Designing a minibinder against dihydrofolate reductase

The target is dihydrofolate reductase from a Rhodospirillaceae bacterium: MTKMIQGLNLIIVVAIADNGVIGAKGGLPWKISSDLKRVKELTTGKVLLMGRRTYDSIGFPLPNRKTIVLTSDLKFSVPGVSVYRTFSEALVSACYEAIEMGTNQVIAFGGRSIYANAIPLAQTIYKTEVHCSPIGETYFPEYDDAEWTETERQFFPANDKDESAFSFVQLDRKTER

The starting binder: DKEKLEQLIIFLEELVKKFKKTGSSKDYKPLEKIYKKMKKINGNNKDTYKEFKKELKKILKKV

Folding the sequences together gives this model.
């Protein structure tokens, strides 16, 4: 028996270049296959909360995950995708879907606006530091480093499948304030 | 059934607390309104998870 009255665990999953870039108009300005694999492992069986541009760059609802898209576009409709216009409504729906799936985890999956709304609420950031400095238009929002503890870091060099060196990093929100 | 309802109420309560500490009132007031409605349903009758889901869908507008 799980003695599970668990609080919600809002988690940010993001890849960030060394200069802060998280995206460009053509999508990601890097190809890191190892990050895609890790992202799949982190998100399968969970609820994904994302903006319209992030959804469009993926192009379809990822299997074995519940996709919720935040957009003001009333014409946007995709089978199997839940759509909301406010972050609060999207988050309530995400909580409901998480319970139905047997998880307490909701993933803030991007872009900048989703991350900005999630940062004050999130307990964990799974950050991939991509060790390059590309030209891009979209940056990860500022956050107070003092509120977060780095609890994991693993570096990987560039290789045949990964255009740049990268690091998998876990940040956990400090419990004492 | 009842466990799922209680879990959802706990999630909503936690979110309201976090938004009040960190957020804008325009962000947490709609959430707080939803939370209060859900808690009232749970407290006022022998709620089933089915009835709770029905009310939640009304509040969130159908996708």
């Amino acid at each position: 028996m799980t003695k599970m009255i668990q609080g919600l665990n809002l988690i940010i999953v993001v890849a960030i270049a060394d200069n802060g870039v998280i995206g460009a108009k053509g999508g990601l300005p890097w190809k890191i296959s190892s990050d895609l694999k890790r992202v799949k492992e982190l998100t399968t069986g969970k609820v994904l909360l994302m903006g319209r541009r992030t959804y469009d760059s993926i192009g379809f609802p990822l299997p074995n995950r519940k996709t919720i898209v935040l957009t003001s576009d009333l014409k946007f409709s995709v089978p199997g995708v839940s759509v909301y216009r406010t972050f609060s409504e999207a988050l309530v729906s995400a909580c409901y879907e998480a319970i139905e799936m047997g998880t307490n985890q909701v993933i803030a999956f991007g872009g900048r606006s989703i991350y900005a709304n999630a940062i004050p609420l999130a307990q964990t950031i799974y950050k991939t530091e991509v060790h390059c400095s590309p030209i891009g238009e979209t940056y990860f929002p500022e956050y107070d480093d003092a509120e977060w503890t780095e609890t994991e870091r693993q570096f990987f060099p560039a290789n045949d499948k990964d255009e740049s060196a990268f690091s998998f990093v876990q940040l956990d929100r400090k419990t004492e304030r | 059934d009842k466990e799922k309802l209680e879990q959802l109420i706990i999630f909503l309560e936690e979110l309201v607390k976090k938004f009040k500490k960190t957020g804008s009132s325009k962000d947490y007031k709609p959430l707080e309104k939803i939370y209060k409605k859900m808690k009232k349903i749970n407290g006022n009758n022998k709620d089933t998870y089915k009835e709770f889901k029905k009310e939640l869908k009304k509040i969130l507008k159908k996708v």

Every structure and binding effect described here is a computational prediction, not a measurement.

We begin with Q7→L. Binder Q7, in helix 1, touches target I99 and hydrogen-bonds to the backbone of target Q6. Is this candidate a predicted improvement or a regression? Neither; it performs on par. Leucine keeps I99 but cannot make the hydrogen bond, while binder K21 gains a salt bridge to target E176. The starting design remains our baseline.

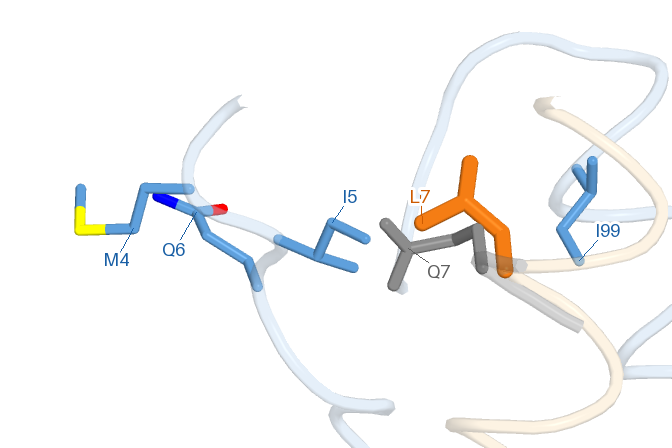
Q7→L near target Q6 and I99, with the old side chain gray, the new one orange and target residues blue. Throughout, dashed lines are the polar contacts of just the one model drawn; the text goes by what most predictions agree on, which may be fewer bonds.

Now take L12→V/I34→V/V63→F. Binder L12 and I34, from helices 1 and 2, rest on target V92, and the terminal V63 grazes target V83. Is predicted binding tighter, looser or the same? Looser, with no reliable pose. Shortening both side chains around V92 may leave a gap, though the phenylalanine could also be responsible.

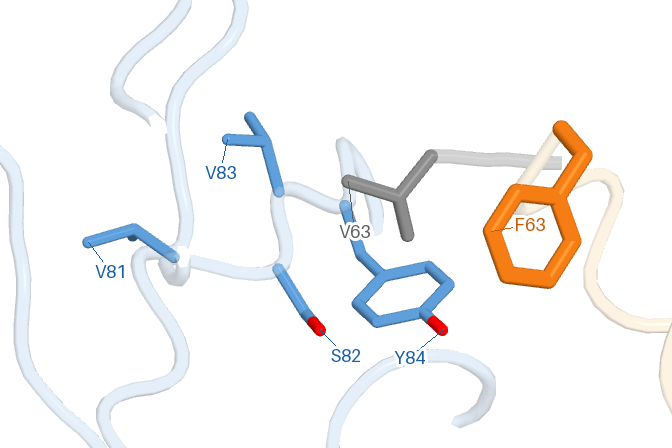
V63→F near target V83 and Y84, with the variant laid onto the earlier pose.

Consider F11→R/L31→M/V63→L. Binder F11 lies against target G7, L8, C95, I99 and N104, while L31 and V63 only brush the target. What happens to the modelled bound state? It is greatly destabilised, and the binder cannot be placed with confidence. A plausible cause is arginine's charge on a largely nonpolar patch.

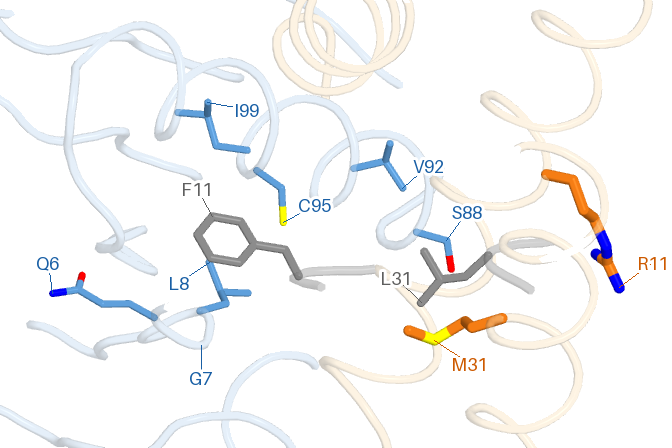
F11→R/L31→M near target L8, V92 and C95, with the variant laid onto the earlier pose.

What about L8→F/F11→V/N44→D? Binder L8 touches target C95 and I99, F11 covers the patch just described, and N44 has no steady partner. Should we expect an improvement or a regression? Neither, so the baseline stands. F8 adds target Y96, while V11 keeps only target G7 and C95. Moving the ring along the helix seems to trade one set of contacts for another.

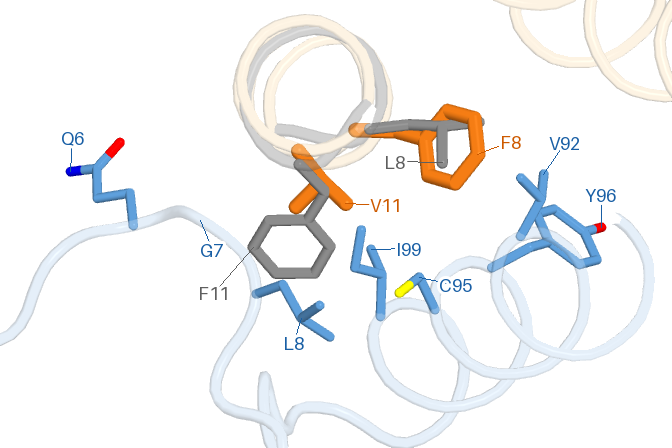
L8→F/F11→V near target G7, C95, Y96 and I99.

Take K18→Q alone. Binder K18, in helix 1, leans on target L121 and hydrogen-bonds to its backbone. Tighter, looser or the same in the prediction? Tighter, and this becomes the baseline. Glutamine keeps the packing but loses the hydrogen bond, so the contacts do not explain the gain. Removing a positive charge near target R173 may help.

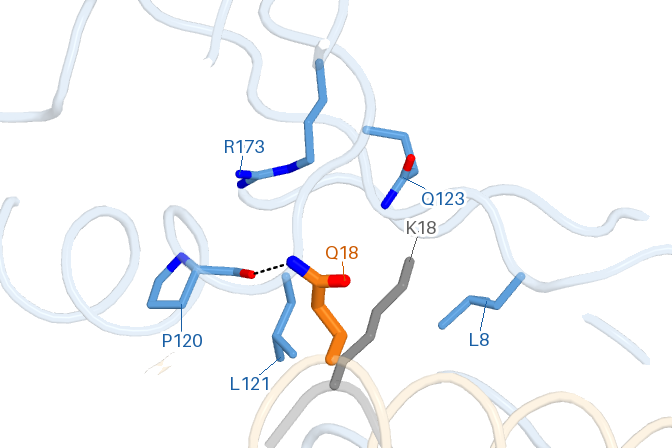
K18→Q near target L121 and R173.

Next comes L8→F/F11→V/E14→R. Binder L8 and F11 share target C95 and I99, while E14 touches target G7 and hydrogen-bonds to the backbone of target L8. How does the computed bound state respond? It is destabilised. F8 adds target V92 and Y96, V11 gives up target I99 and N104, and R14 keeps the glutamate's contacts. Binder L15 loses target L8, but that also happened in the earlier neutral candidate, so the cause is unclear.

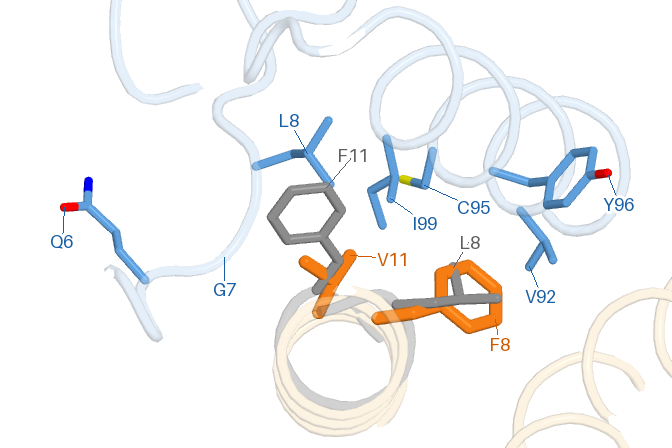
L8→F/F11→V near target L8, V92, C95 and Y96.

Consider F19→Y/T22→M/P30→Y. Binder F19 and T22 meet target L121 and P120 respectively, and P30, in helix 2, grazes target S88. A predicted improvement or a regression? An improvement, and all three edits carry forward. Y19 and M22 keep those partners, Y30 lies against target S88 and E89, and the side chain of binder D27 now hydrogen-bonds to S88. Fuller coverage of this end of the target helix may explain the gain, though no edit is isolated.

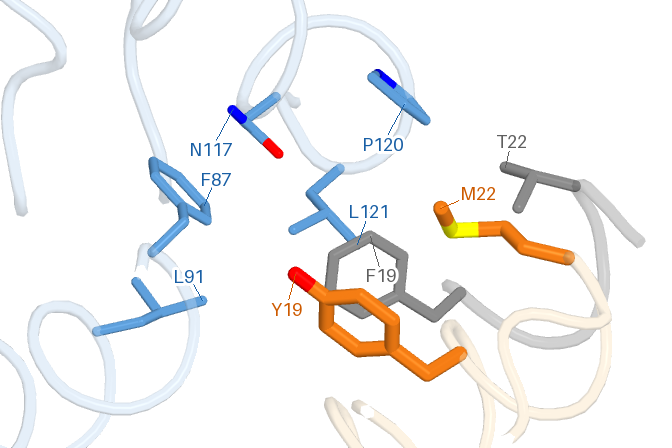
F19→Y/T22→M near target F87, P120 and L121.

Now try K4→L/L15→F/K62→P. Binder K4 touches target I99 and forms a salt bridge with target E100, L15 sits against target L8 and L91, and K62 hardly reaches the target. What is your verdict on predicted binding? Far looser, with no dependable pose. Leucine cannot make the salt bridge, and a ring at 15 may crowd its site.

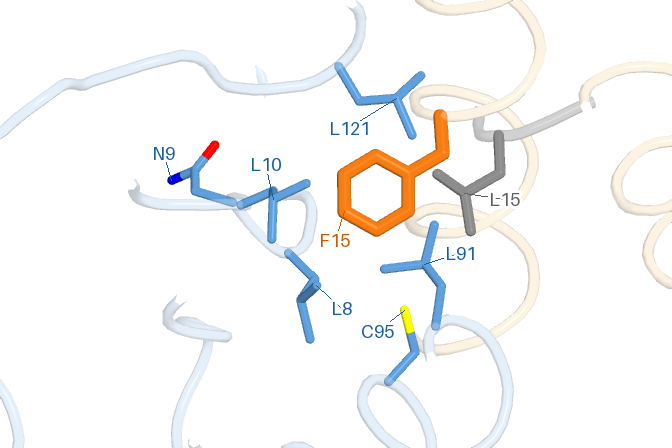
L15→F near target L8, L91 and L121.

Take L8→V/L15→F/Y19→V, all in helix 1. Binder L8 contacts target C95 and I99, L15 contacts target L8 and L91, and Y19 contacts target L121. What becomes of the modelled bound state? It is severely destabilised, and no clear pose emerges. L15→F is again a suspect, but the two valines also remove nonpolar surface on either side of it.

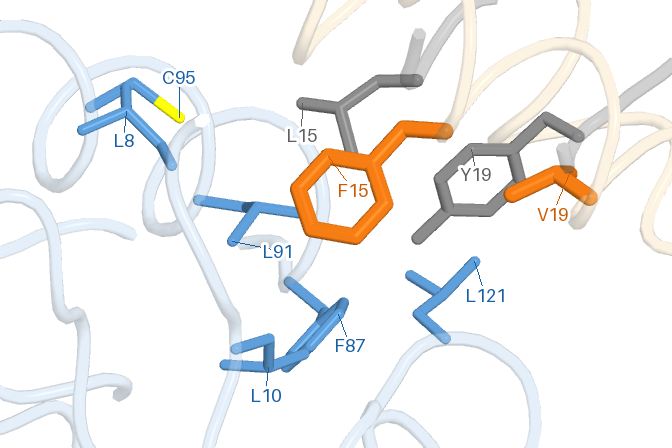
L15→F/Y19→V near target L8, L91 and L121.

What of K4→Y/Q18→W/L60→Y? Binder K4 pairs with target E100, Q18 touches target L121, and L60, in helix 3, rests on target S93 and Y96. Does the prediction improve or regress? It regresses sharply, leaving the pose uncertain. Three large rings may be more than these sites can accommodate, and the salt bridge is again forfeited.

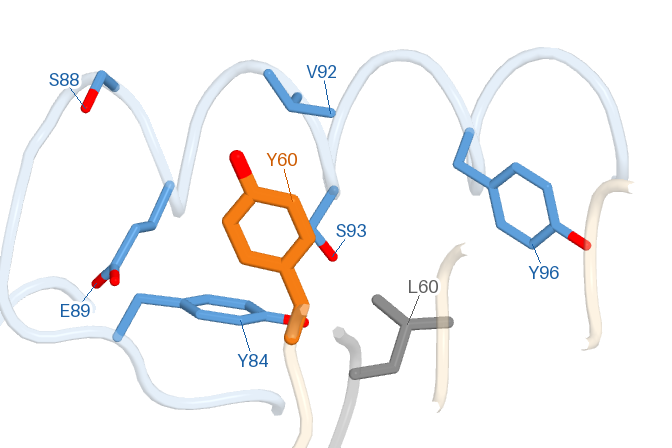
L60→Y near target V92, S93 and Y96.

Consider L8→F/F11→V/L56→I. Binder L8 and F11 still share target C95 and I99, and L56, in helix 3, touches target Y96. Is binding expected to be tighter, looser or the same? Tighter, giving a new baseline. F8 spans target V92, C95, Y96 and I99, V11 covers target G7, L8 and C95, and I56 keeps Y96, although binder K4 loses its salt bridge. The edits at 8 and 11 have now appeared in neutral, worse and better candidates, so their value probably depends on the surrounding sequence.

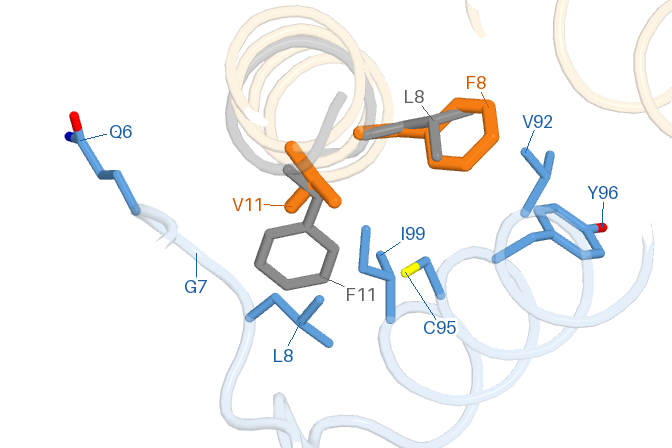
L8→F/F11→V near target V92, C95, Y96 and I99.

Now E14→R/K29→E/V63→Q. Binder E14 currently touches target I5 and Q6, while K29 and V63 have no lasting contacts. How is the computed bound state affected? It is essentially unaltered, and we keep the baseline. R14 hydrogen-bonds to the backbone of target L8, and the backbone of Q63 bonds to target R85. Losses elsewhere, including binder L60 leaving target Y96, may offset these gains.

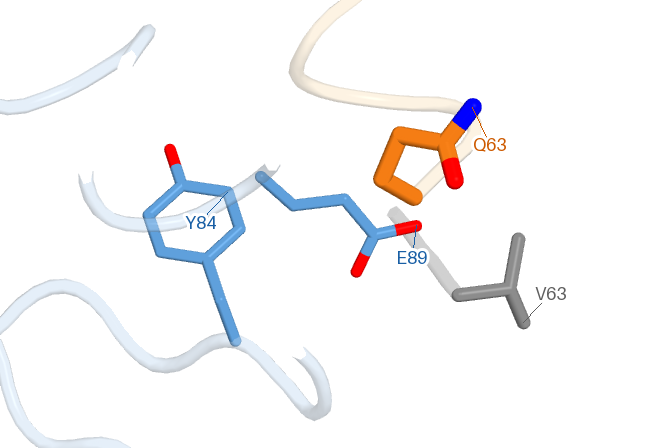
V63→Q near target Y84 and E89, with the old binder laid onto the new pose.

Take L12→P/Y49→W/F52→H. Binder L12 skims target V92; in helix 3, Y49 hydrogen-bonds to target E100 and F52 touches target Y96. A predicted improvement or a regression? A large regression, without a trustworthy pose. Proline probably disrupts helix 1, and tryptophan lacks the hydroxyl that tyrosine can offer E100.

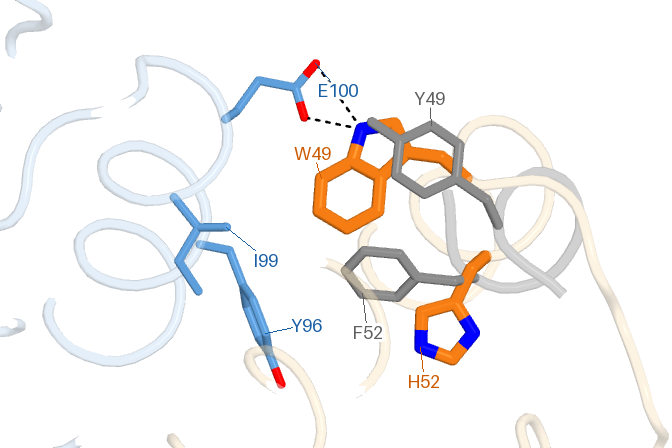
Y49→W/F52→H near target Y96, I99 and E100.

What about V63→W alone, where the binder's valine has no steady partner? Tighter, looser or the same in the model? The same, so the edit is not kept. Tryptophan finds no steady partner either, suggesting that a large nonpolar side chain achieves little at this loose end.

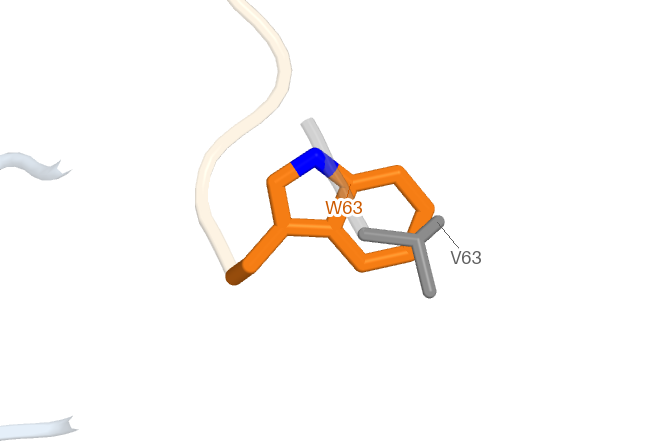
V63→W with the old binder laid onto the new pose and no target residue close enough to draw.

Consider L15→F/Q18→R/L60→I. Binder L15 touches target I5 and L91, and Q18 touches target I5 and L121. Binder L60 rests on target V92, S93 and Y96, with a backbone hydrogen bond to target Y84. What happens to the predicted bound state? It is strongly destabilised. R18 hydrogen-bonds to the backbone of target L121 and A122, but sits close to the like charge of target R173. F15 trades I5 for L121, and I60 loses V92 and the hydrogen bond. Binder F8 also loses V92 and V11 loses target C95. Repulsion would fit the earlier benefit of removing lysine at 18, and the ring at 15 may be displacing helix 1.

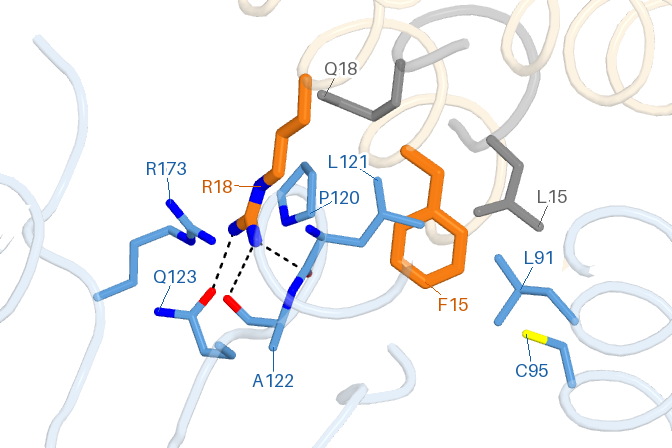
L15→F/Q18→R near target L91, L121 and R173.

Now Q7→L/E14→R/F52→V. Binder Q7 touches target I99, E14 touches target I5 and Q6, and F52 touches target Y96. Do we expect an improvement or a regression? An improvement, which becomes the baseline. L7 keeps I99, R14 meets target L8 and hydrogen-bonds to its backbone, and V52 loses steady contact. Binder K4 gains a hydrogen bond to the backbone of target E100, and Y30 reaches target V92. Neither Q7→L nor E14→R brought a gain before, so the combination may let the binder settle differently.

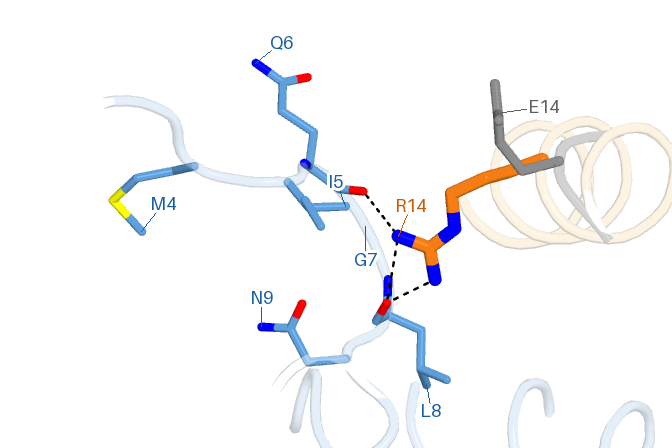
E14→R near target I5, Q6, G7 and L8.

Take L15→V/D27→Y/I56→F. Binder L15 contacts target L91, D27 hydrogen-bonds to target S88, and I56 contacts target Y96. Your verdict on computed binding? Much looser, with no convincing pose. Valine may fall short of L91, tyrosine probably cannot reproduce aspartate's close bond to S88, and F56 may crowd Y96.

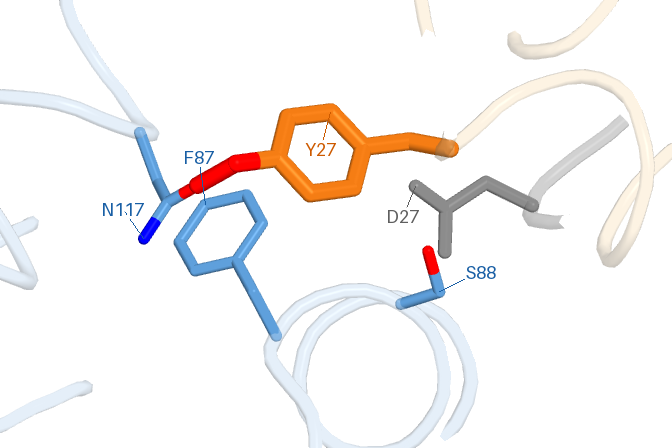
D27→Y near target F87, S88 and N117.

Try D27→E/I56→M/K61→F. Binder D27 and I56 hold target S88 and Y96 as before, and K61 grazes target Y84. How does the modelled bound state fare? It is destabilised. M56 and F61 both touch Y96, but E27 meets S88 without the hydrogen bond, and binder F8 loses target V92. One extra methylene at 27 may spoil the bonding geometry, though the other edits could contribute.

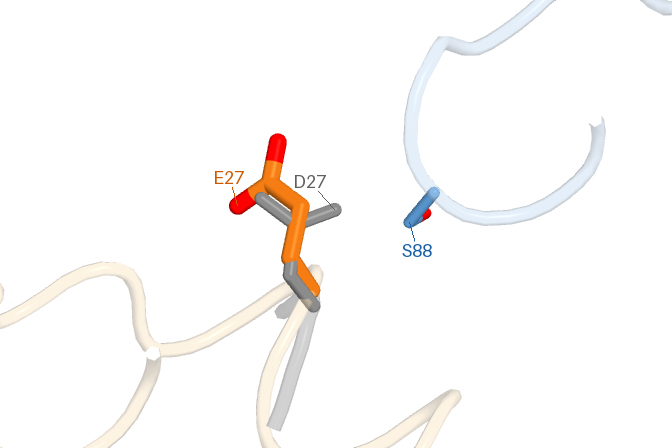
D27→E beside target S88.

Consider L31→A/E32→N/V63→Q. In the binder, L31 touches target V92, E32 has no steady partner, and V63 touches target E89. A predicted improvement or a regression? An improvement, and the edits are kept. A31 and N32 make no lasting contact, and Q63 only brushes E89. The gains lie elsewhere: binder L15 reaches target L121, Y19 reaches target S88, and I34 returns to V92. Trimming position 31 perhaps lets its neighbours sit closer.

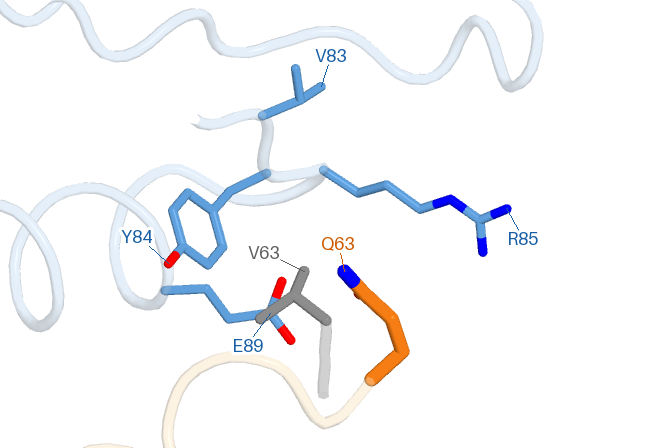
V63→Q near target Y84, R85 and E89.

That candidate is the best overall, predicted to bind far better than the start, with a confidently modelled interface: DKEKLELFIIVLERLVKQYKKMGSSKDYKYANKIYKKMKKINGNNKDTYKEVKKEIKKILKKQ

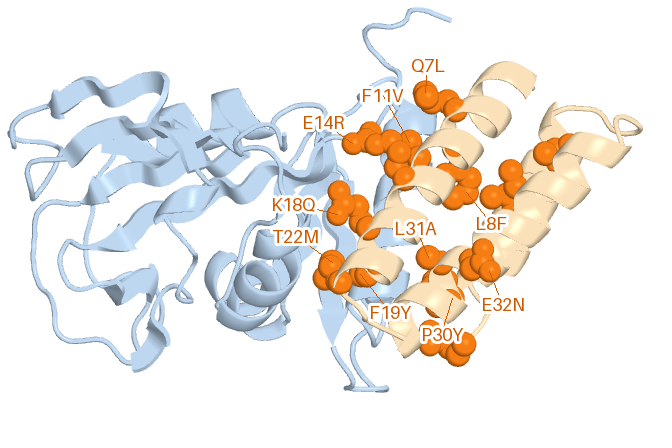
The final complex, with the target pale blue, the binder pale orange and side chains that differ from the start as orange spheres.

So what does this target want? The predictions favor nonpolar coverage of its helix through L91, V92, C95, Y96 and I99. Binder helix 1 supplies much of it, with a ring at 8, a small valine at 11 and leucines at 7, 12 and 15. Binder Y30 and I34 join in around target V92, aliphatic side chains at 56 and 60 meet target Y96, and Y19 and M22 cover target L121 and P120.

Around that patch, the predictions favor a neutral glutamine at binder 18, a short aspartate at 27 for target S88, and K4, Y49 and K53 as polar partners for target E100. They disfavor positive charge at 18, near target R173, and bulk at 63 earns nothing. Arginine at 11, proline at 12, resizing L15 and replacing D27 all appear only in poorer candidates, but always alongside other edits, so treat these as cautions about positions whose separate effects remain untested.